Side-chain changes in a minibinder against a bacterial response regulatory domain

The target is a response regulatory domain-containing protein from Bacteria candidate phyla.

Target sequence: MSSISSRDDVFLGGVRVLVVDDSGPVRGLMTEILEQYGAAVTTVSSASEALEILAHERPDVLVSDLEMPDKDGYWLIGQIRGLPPWRGGATPAAALTGLTGPEERARILRAGFQYHIEKPVAPRKLAGIVAILAKAQSP

Starting binder sequence: PTPAAKREFERRKRIMRRILKRMEREFRGGKLTRKDKLDLIAWLFAILAEMKELIGDEATGEDRALFERIEALIREVEEAAR

The two are predicted to dock like this:
Amino acid sequence: MSSISSRDDVFLGGVRVLVVDDSGPVRGLMTEILEQYGAAVTTVSSASEALEILAHERPDVLVSDLEMPDKDGYWLIGQIRGLPPWRGGATPAAALTGLTGPEERARILRAGFQYHIEKPVAPRKLAGIVAILAKAQSP
Amino acid sequence: PTPAAKREFERRKRIMRRILKRMEREFRGGKLTRKDKLDLIAWLFAILAEMKELIGDEATGEDRALFERIEALIREVEEAAR
């Protein structure tokens, strides 16, 4: 196989991640996890704030909760995908949710997310998905 | 455990120490909603289970002390969620 074991190393140096979740503990957990793999993390607590930050900071990857008060993650991804690519419309995105099942997964992918991540998620798996998403946008 | 598992275990320890410091501050300093408490419990338990699996029987006394700190935080949050 490979002379270098790629399964042992996930590294997110230079990757800017926007995390959207209304739960303070979840935002804290996500920050600590992703920073240990080298990511630069910005967290926001609402879909409206996420949309503002995305336009200003242009993150490489979005990780968003679906179940948020007022405007949910489906509203958020819909707004983002309505933007032109140079304004962040093509930002790679994963949905992080406690909702499961093939209908929910299908809805998530149709909405414009590239990945469905179930809560809770193992740290290495989370970092690995972010790495995959960041590579999809690589120049 | 493999060398890869040990490296991931050491990373998990660093992650969990930072989470404990942050959560102890946030738990003590502010009001967590019931949803926040349930999310925290689920996530801490999942990471703890993974850590125990990664290190197996090679956990040190220091590692076990960390596990006990995590377990204590989980119990405190569980009690507060009632």

All structures and changes in binding described here come from computer predictions, with nothing measured at the bench.

The first variant carries R11M in the binder's first helix and is predicted to be harmless. Arginine hydrogen-bonds to the backbone of target Q36 and lies against target Y37. Methionine loses the bond but touches both residues, which may compensate. The starting design remains the parent, meaning the best design so far, on which the next variant is built.

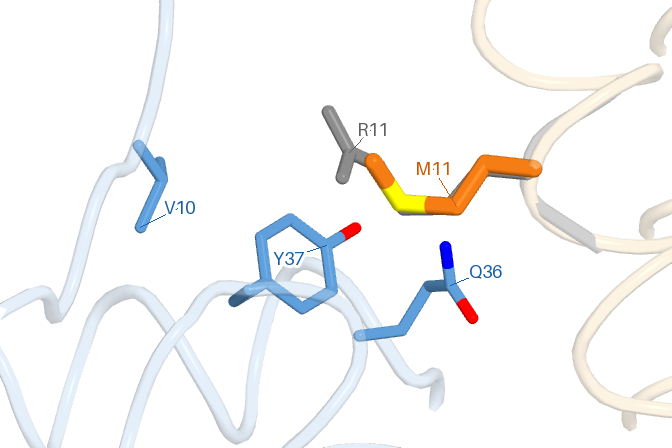
R11M beside target V10, Q36 and Y37, with the old side chain in gray, the new one in orange and target residues in blue. Here and below, any dashes link polar atoms that lie close in one sampled model; only those that persist from model to model count as bonds in the text.

A46F, in the second helix, is predicted to strengthen binding. Alanine reaches only target P120, whereas phenylalanine extends along that loop to V121 and A122. Covering more of this nonpolar surface is the likely benefit, although several first-helix contacts also rearrange. This variant becomes the parent.

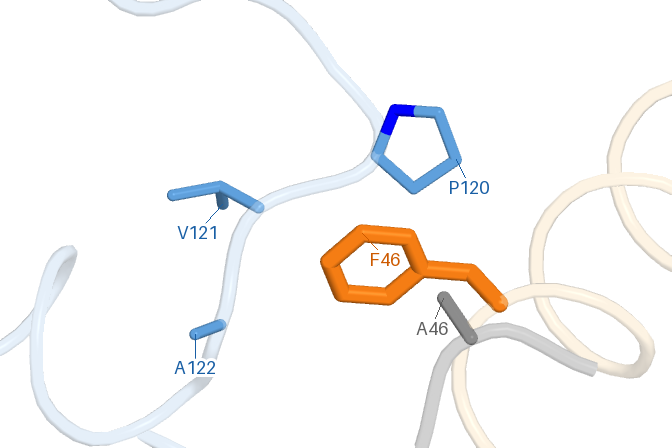
A46F with target P120, V121 and A122.

With E26V in the first helix, the modelled interaction is essentially unchanged. Glutamate rests against target P25, while the shorter valine only grazes it, so this contact seems to matter little. The parent keeps E26.

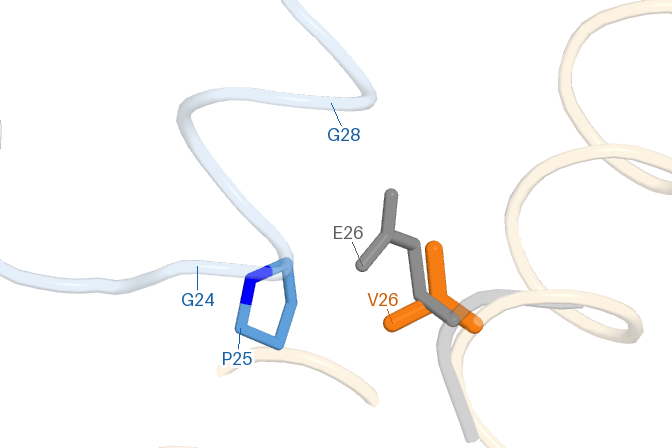
E26V near target G24, P25 and G28.

Combining I19K in the first helix with D39S in the second is strongly disfavored by the calculation. In the parent, I19 sits among target L29, I33 and P123, and D39 touches target V26. The variant cannot be placed reliably, so its contacts are unknown. Burying a charged lysine in a hydrophobic patch is a plausible cause, but D39S may contribute too. Neither is kept.

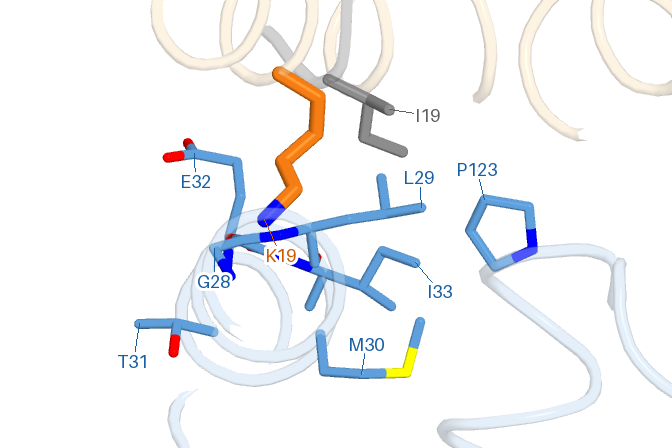
I19K, with the variant laid onto the parent's pose, near target L29, I33 and P123.

F46I makes no appreciable difference to predicted binding. The binder shifts, and isoleucine touches target P120 without reaching V121 or A122, while binder E8 regains a hydrogen bond to target Y37. Position 46 may therefore need hydrophobic bulk more than an aromatic ring in particular. F46 stays.

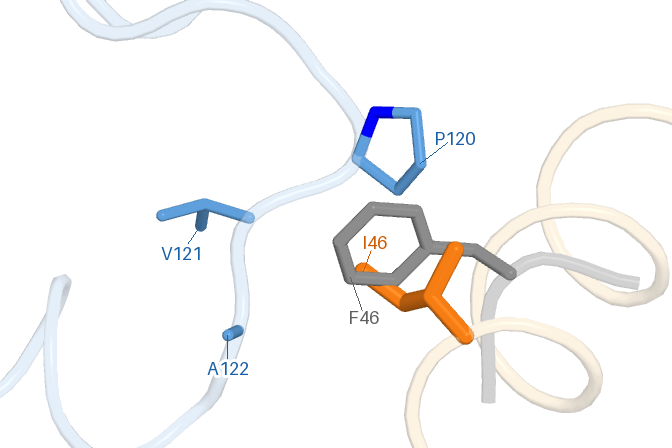
F46I beside target P120, V121 and A122.

When R18Y and R22T are made together in the first helix, the modelled interaction gets weaker. Both arginines form salt bridges with target E32. In the variant's shifted pose, Y18 lies against target G28, L29 and E32, and T22 has no lasting contact. Removing both positive charges beside the glutamate could explain this, as could accommodating the ring. The parent is retained.

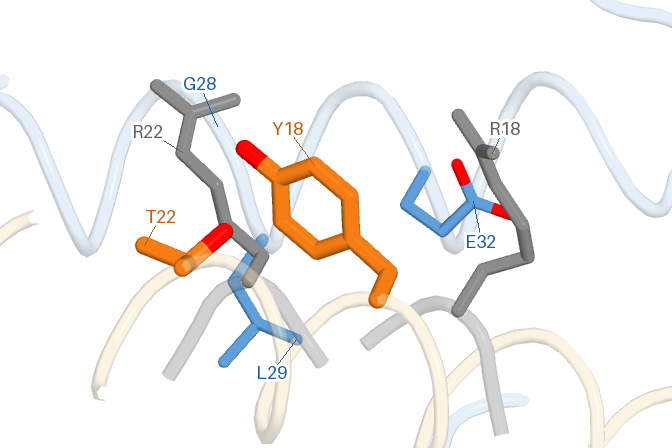
R18Y and R22T near target G28, L29 and E32, with the parent laid onto the new pose.

E50Y, in the second helix, is predicted to be very harmful and is dropped. Glutamate only brushes target A122, and tyrosine finds no stable partner. Binder R11 loses a hydrogen bond to the backbone of target V10, but the contacts do not explain so large an effect.

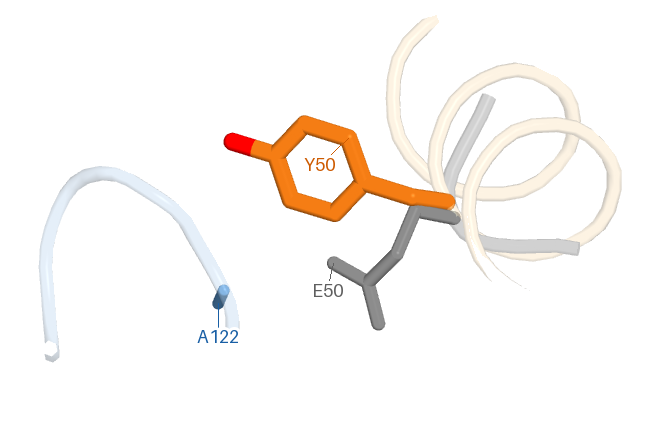
E50Y next to target A122.

I19Y is predicted to strengthen binding greatly. Isoleucine contacts target L29, I33 and P123, whereas tyrosine lies along target P25, G28 and L29 and hydrogen-bonds to the backbone of P25. Glycine leaves the target helix exposed here, which probably makes room for a flat ring anchored by its hydroxyl. Binder E8 and R11 also recover hydrogen bonds to target Y37 and Q36, respectively. This is the new parent.

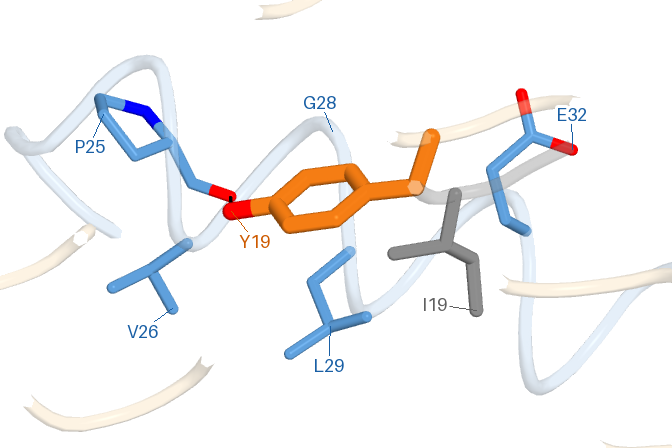
I19Y with target P25, G28, L29 and E32, with the previous parent laid onto the new pose.

The first-helix pair R11T and R12I is expected to help. T11 keeps contact with target Y37 but gives up arginine's hydrogen bonds to target Q36 and Y37, and I12 touches target P123 as arginine does. Binder E8 and R14 lose hydrogen bonds as well, so the contacts show no obvious gain. Compact, uncharged side chains may simply suit the tyrosine and proline rings better. Both changes enter the parent, and neither can be credited alone.

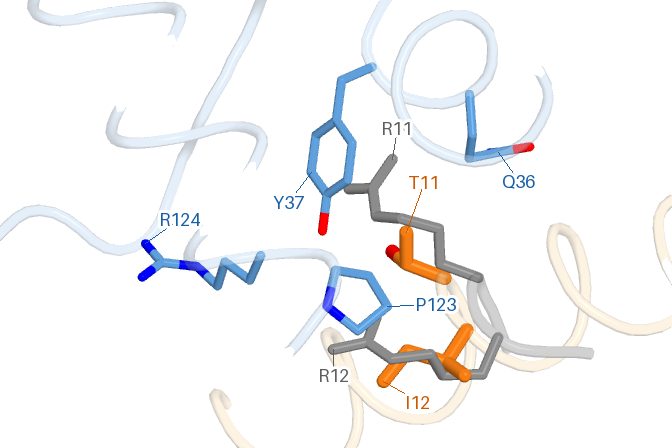
R11T and R12I beside target Q36, Y37, P123 and R124.

L32F in the binder's loop, together with L40N in the second helix, is predicted to weaken binding. Both positions touch target P25 before and after. Elsewhere, polar contacts appear, including a salt bridge from binder D39 to target K119, while binder I12 and W43 lose contact with target P123 and K119, respectively. Asparagine may be too polar for the proline surface, or phenylalanine too bulky. Both leucines stay.

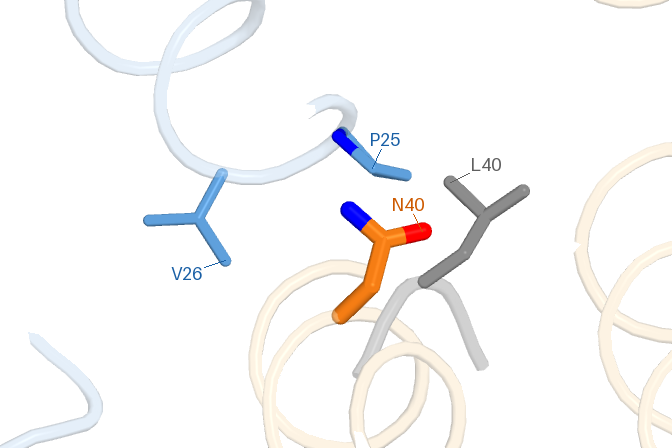
L40N near target P25 and V26.

The calculation strongly disfavors I15H with R22K, both in the first helix. I15 nestles against target E32, I33 and Q36. Histidine hydrogen-bonds to that glutamate and still touches the glutamine, but leaves the isoleucine. K22 keeps neither arginine's salt bridge to target E32 nor its contact with G28. Losing hydrophobic cover over target I33 is a plausible cost, though the pairing leaves that uncertain. Neither change is carried forward.

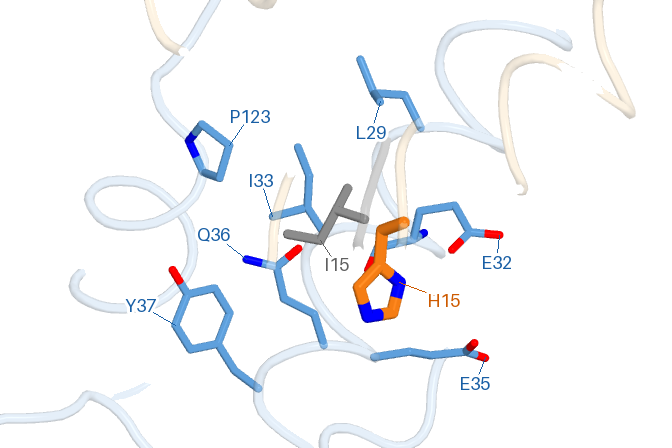
I15H among target L29, E32, I33 and Q36.

I12F with R18Y is expected to hurt, so the parent stands. F12 still touches target P123, and Y18 remains against target E32 without the salt bridge. Both variants containing R18Y are disfavored, which casts suspicion on that tyrosine, but each includes another change that could be responsible.

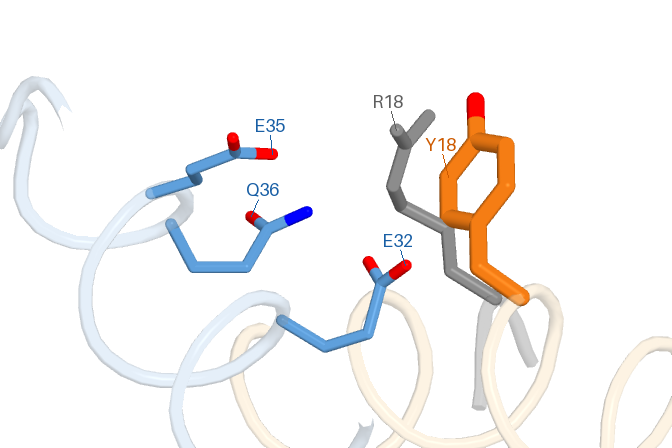
R18Y beside target E32, E35 and Q36.

M23W, in the first helix, comes out neutral in the calculation and is not adopted. Either side chain contacts target P25. Binder F27 gains contact with target G24 and P25, while binder D36 and L40 lose theirs with P25. The larger ring seems to redistribute contacts around the proline without net benefit.

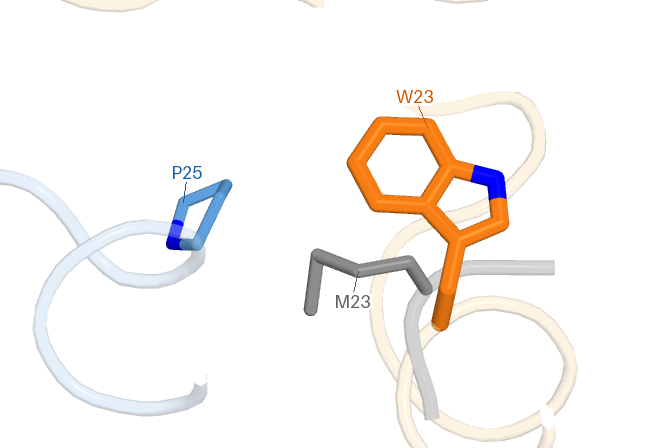
M23W next to target P25.

Near the start of the first helix, R7K is predicted to be harmless. Arginine's salt bridge with target D8 gives way to one between lysine and target D9, suggesting that either positive side chain suits this acidic loop. R7 is retained.

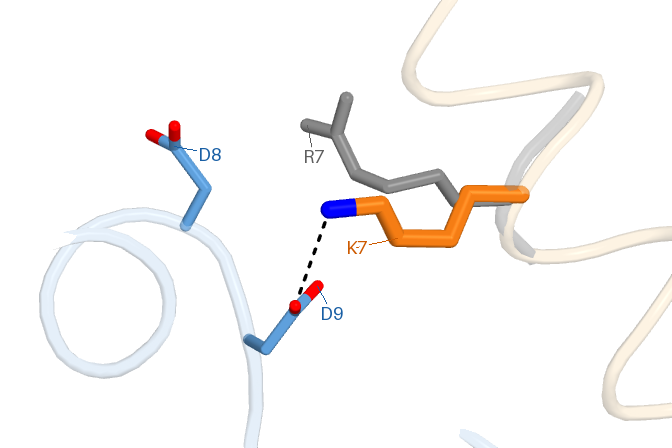
R7K with target D8 and D9.

Predicted binding holds steady when R14Y in the first helix is paired with E50L. Y14 touches target Q36 as arginine does, and L50 makes fuller contact with target A122. Leucine appears tolerated where tyrosine is not, so the earlier E50Y penalty is probably not just a matter of lost charge, although the parents differ. Neither change is kept.

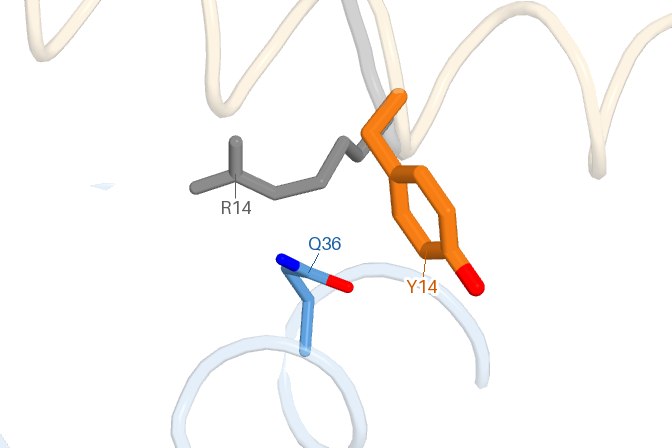
R14Y beside target Q36.

The charge reversal R22E leaves the modelled interaction about as strong as before. It removes a contact with target G28 and the salt bridge with target E32, and it puts two negative charges close together. That bridge apparently contributes little, perhaps because water screens it. This also points toward I15H as the main problem in the variant with R22K. The parent keeps R22.

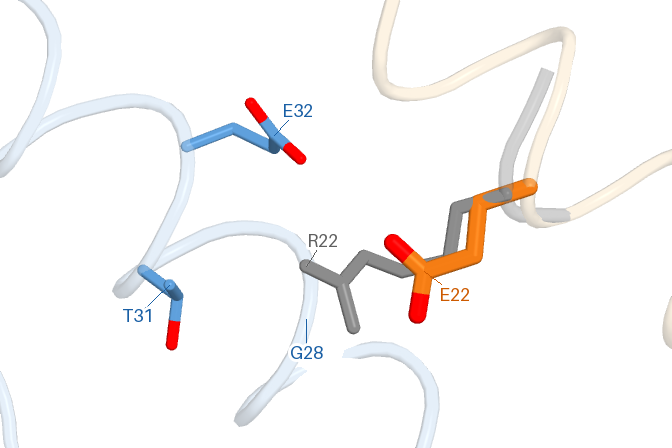
R22E near target G28, T31 and E32.

R14L is expected neither to help nor to hurt, and R14 stays. Leucine preserves the contact with target Q36, while binder R7 and R18 gain polar contacts with target D9 and Q36, respectively. Position 14 does not seem to need a charge.

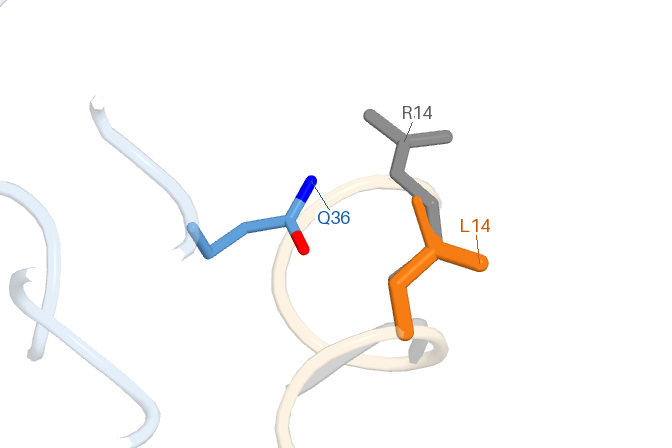
R14L next to target Q36.

The calculation is indifferent to R18N. Asparagine still touches target E32 but cannot form the salt bridge. Loss of this bridge alone is thus an unlikely explanation for the R18Y results, leaving the ring's bulk or the accompanying changes as better candidates. The parent is unchanged.

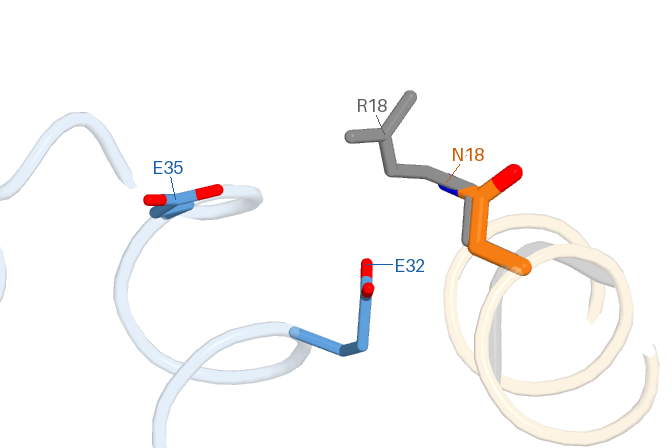
R18N with target E32 and E35.

The best design overall carries R11T, R12I, I19Y and A46F. It has a confidently modelled interface and is predicted to bind much more strongly than the starting design.

Final binder sequence: PTPAAKREFETIKRIMRRYLKRMEREFRGGKLTRKDKLDLIAWLFFILAEMKELIGDEATGEDRALFERIEALIREVEEAAR

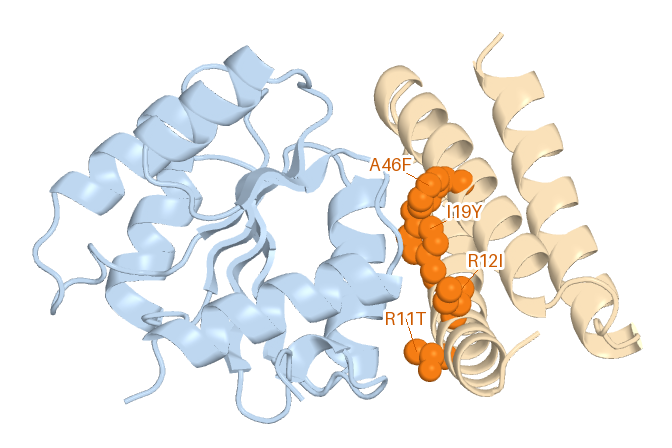
The whole final complex, with the target in pale blue, the binder in pale orange and side chains that differ from the start as orange spheres.

Against this target, the predictions favor side chains that fit closely over the helix running from P25 and the nonpolar stretch from P120 to P123. The clearest preference is for tyrosine at binder position 19, with its ring over target G28 and L29 and a hydrogen bond to the backbone of P25. Binder position 46 does best with a large hydrophobic residue, either phenylalanine or isoleucine. Threonine and isoleucine at binder positions 11 and 12 are favored as a pair over two arginines. Binder I15 appears worth preserving against target I33, as do the leucines at 32 and 40 against target P25, although that evidence comes from paired changes. Binder W43 spans both target surfaces and looks central, but no variant tests it.

The predictions are more permissive at binder positions 7, 14, 23 and 26. Either salt bridge from binder R18 or R22 to target E32 can be given up singly, while the variant lacking both is disfavored. The calculation argues directly against tyrosine at binder position 50. With less certainty about the individual culprits, it also argues against lysine at 19, histidine at 15, asparagine at 40 and tyrosine at 18. In general, it gives little encouragement to trading hydrophobic contact for extra polar bonds.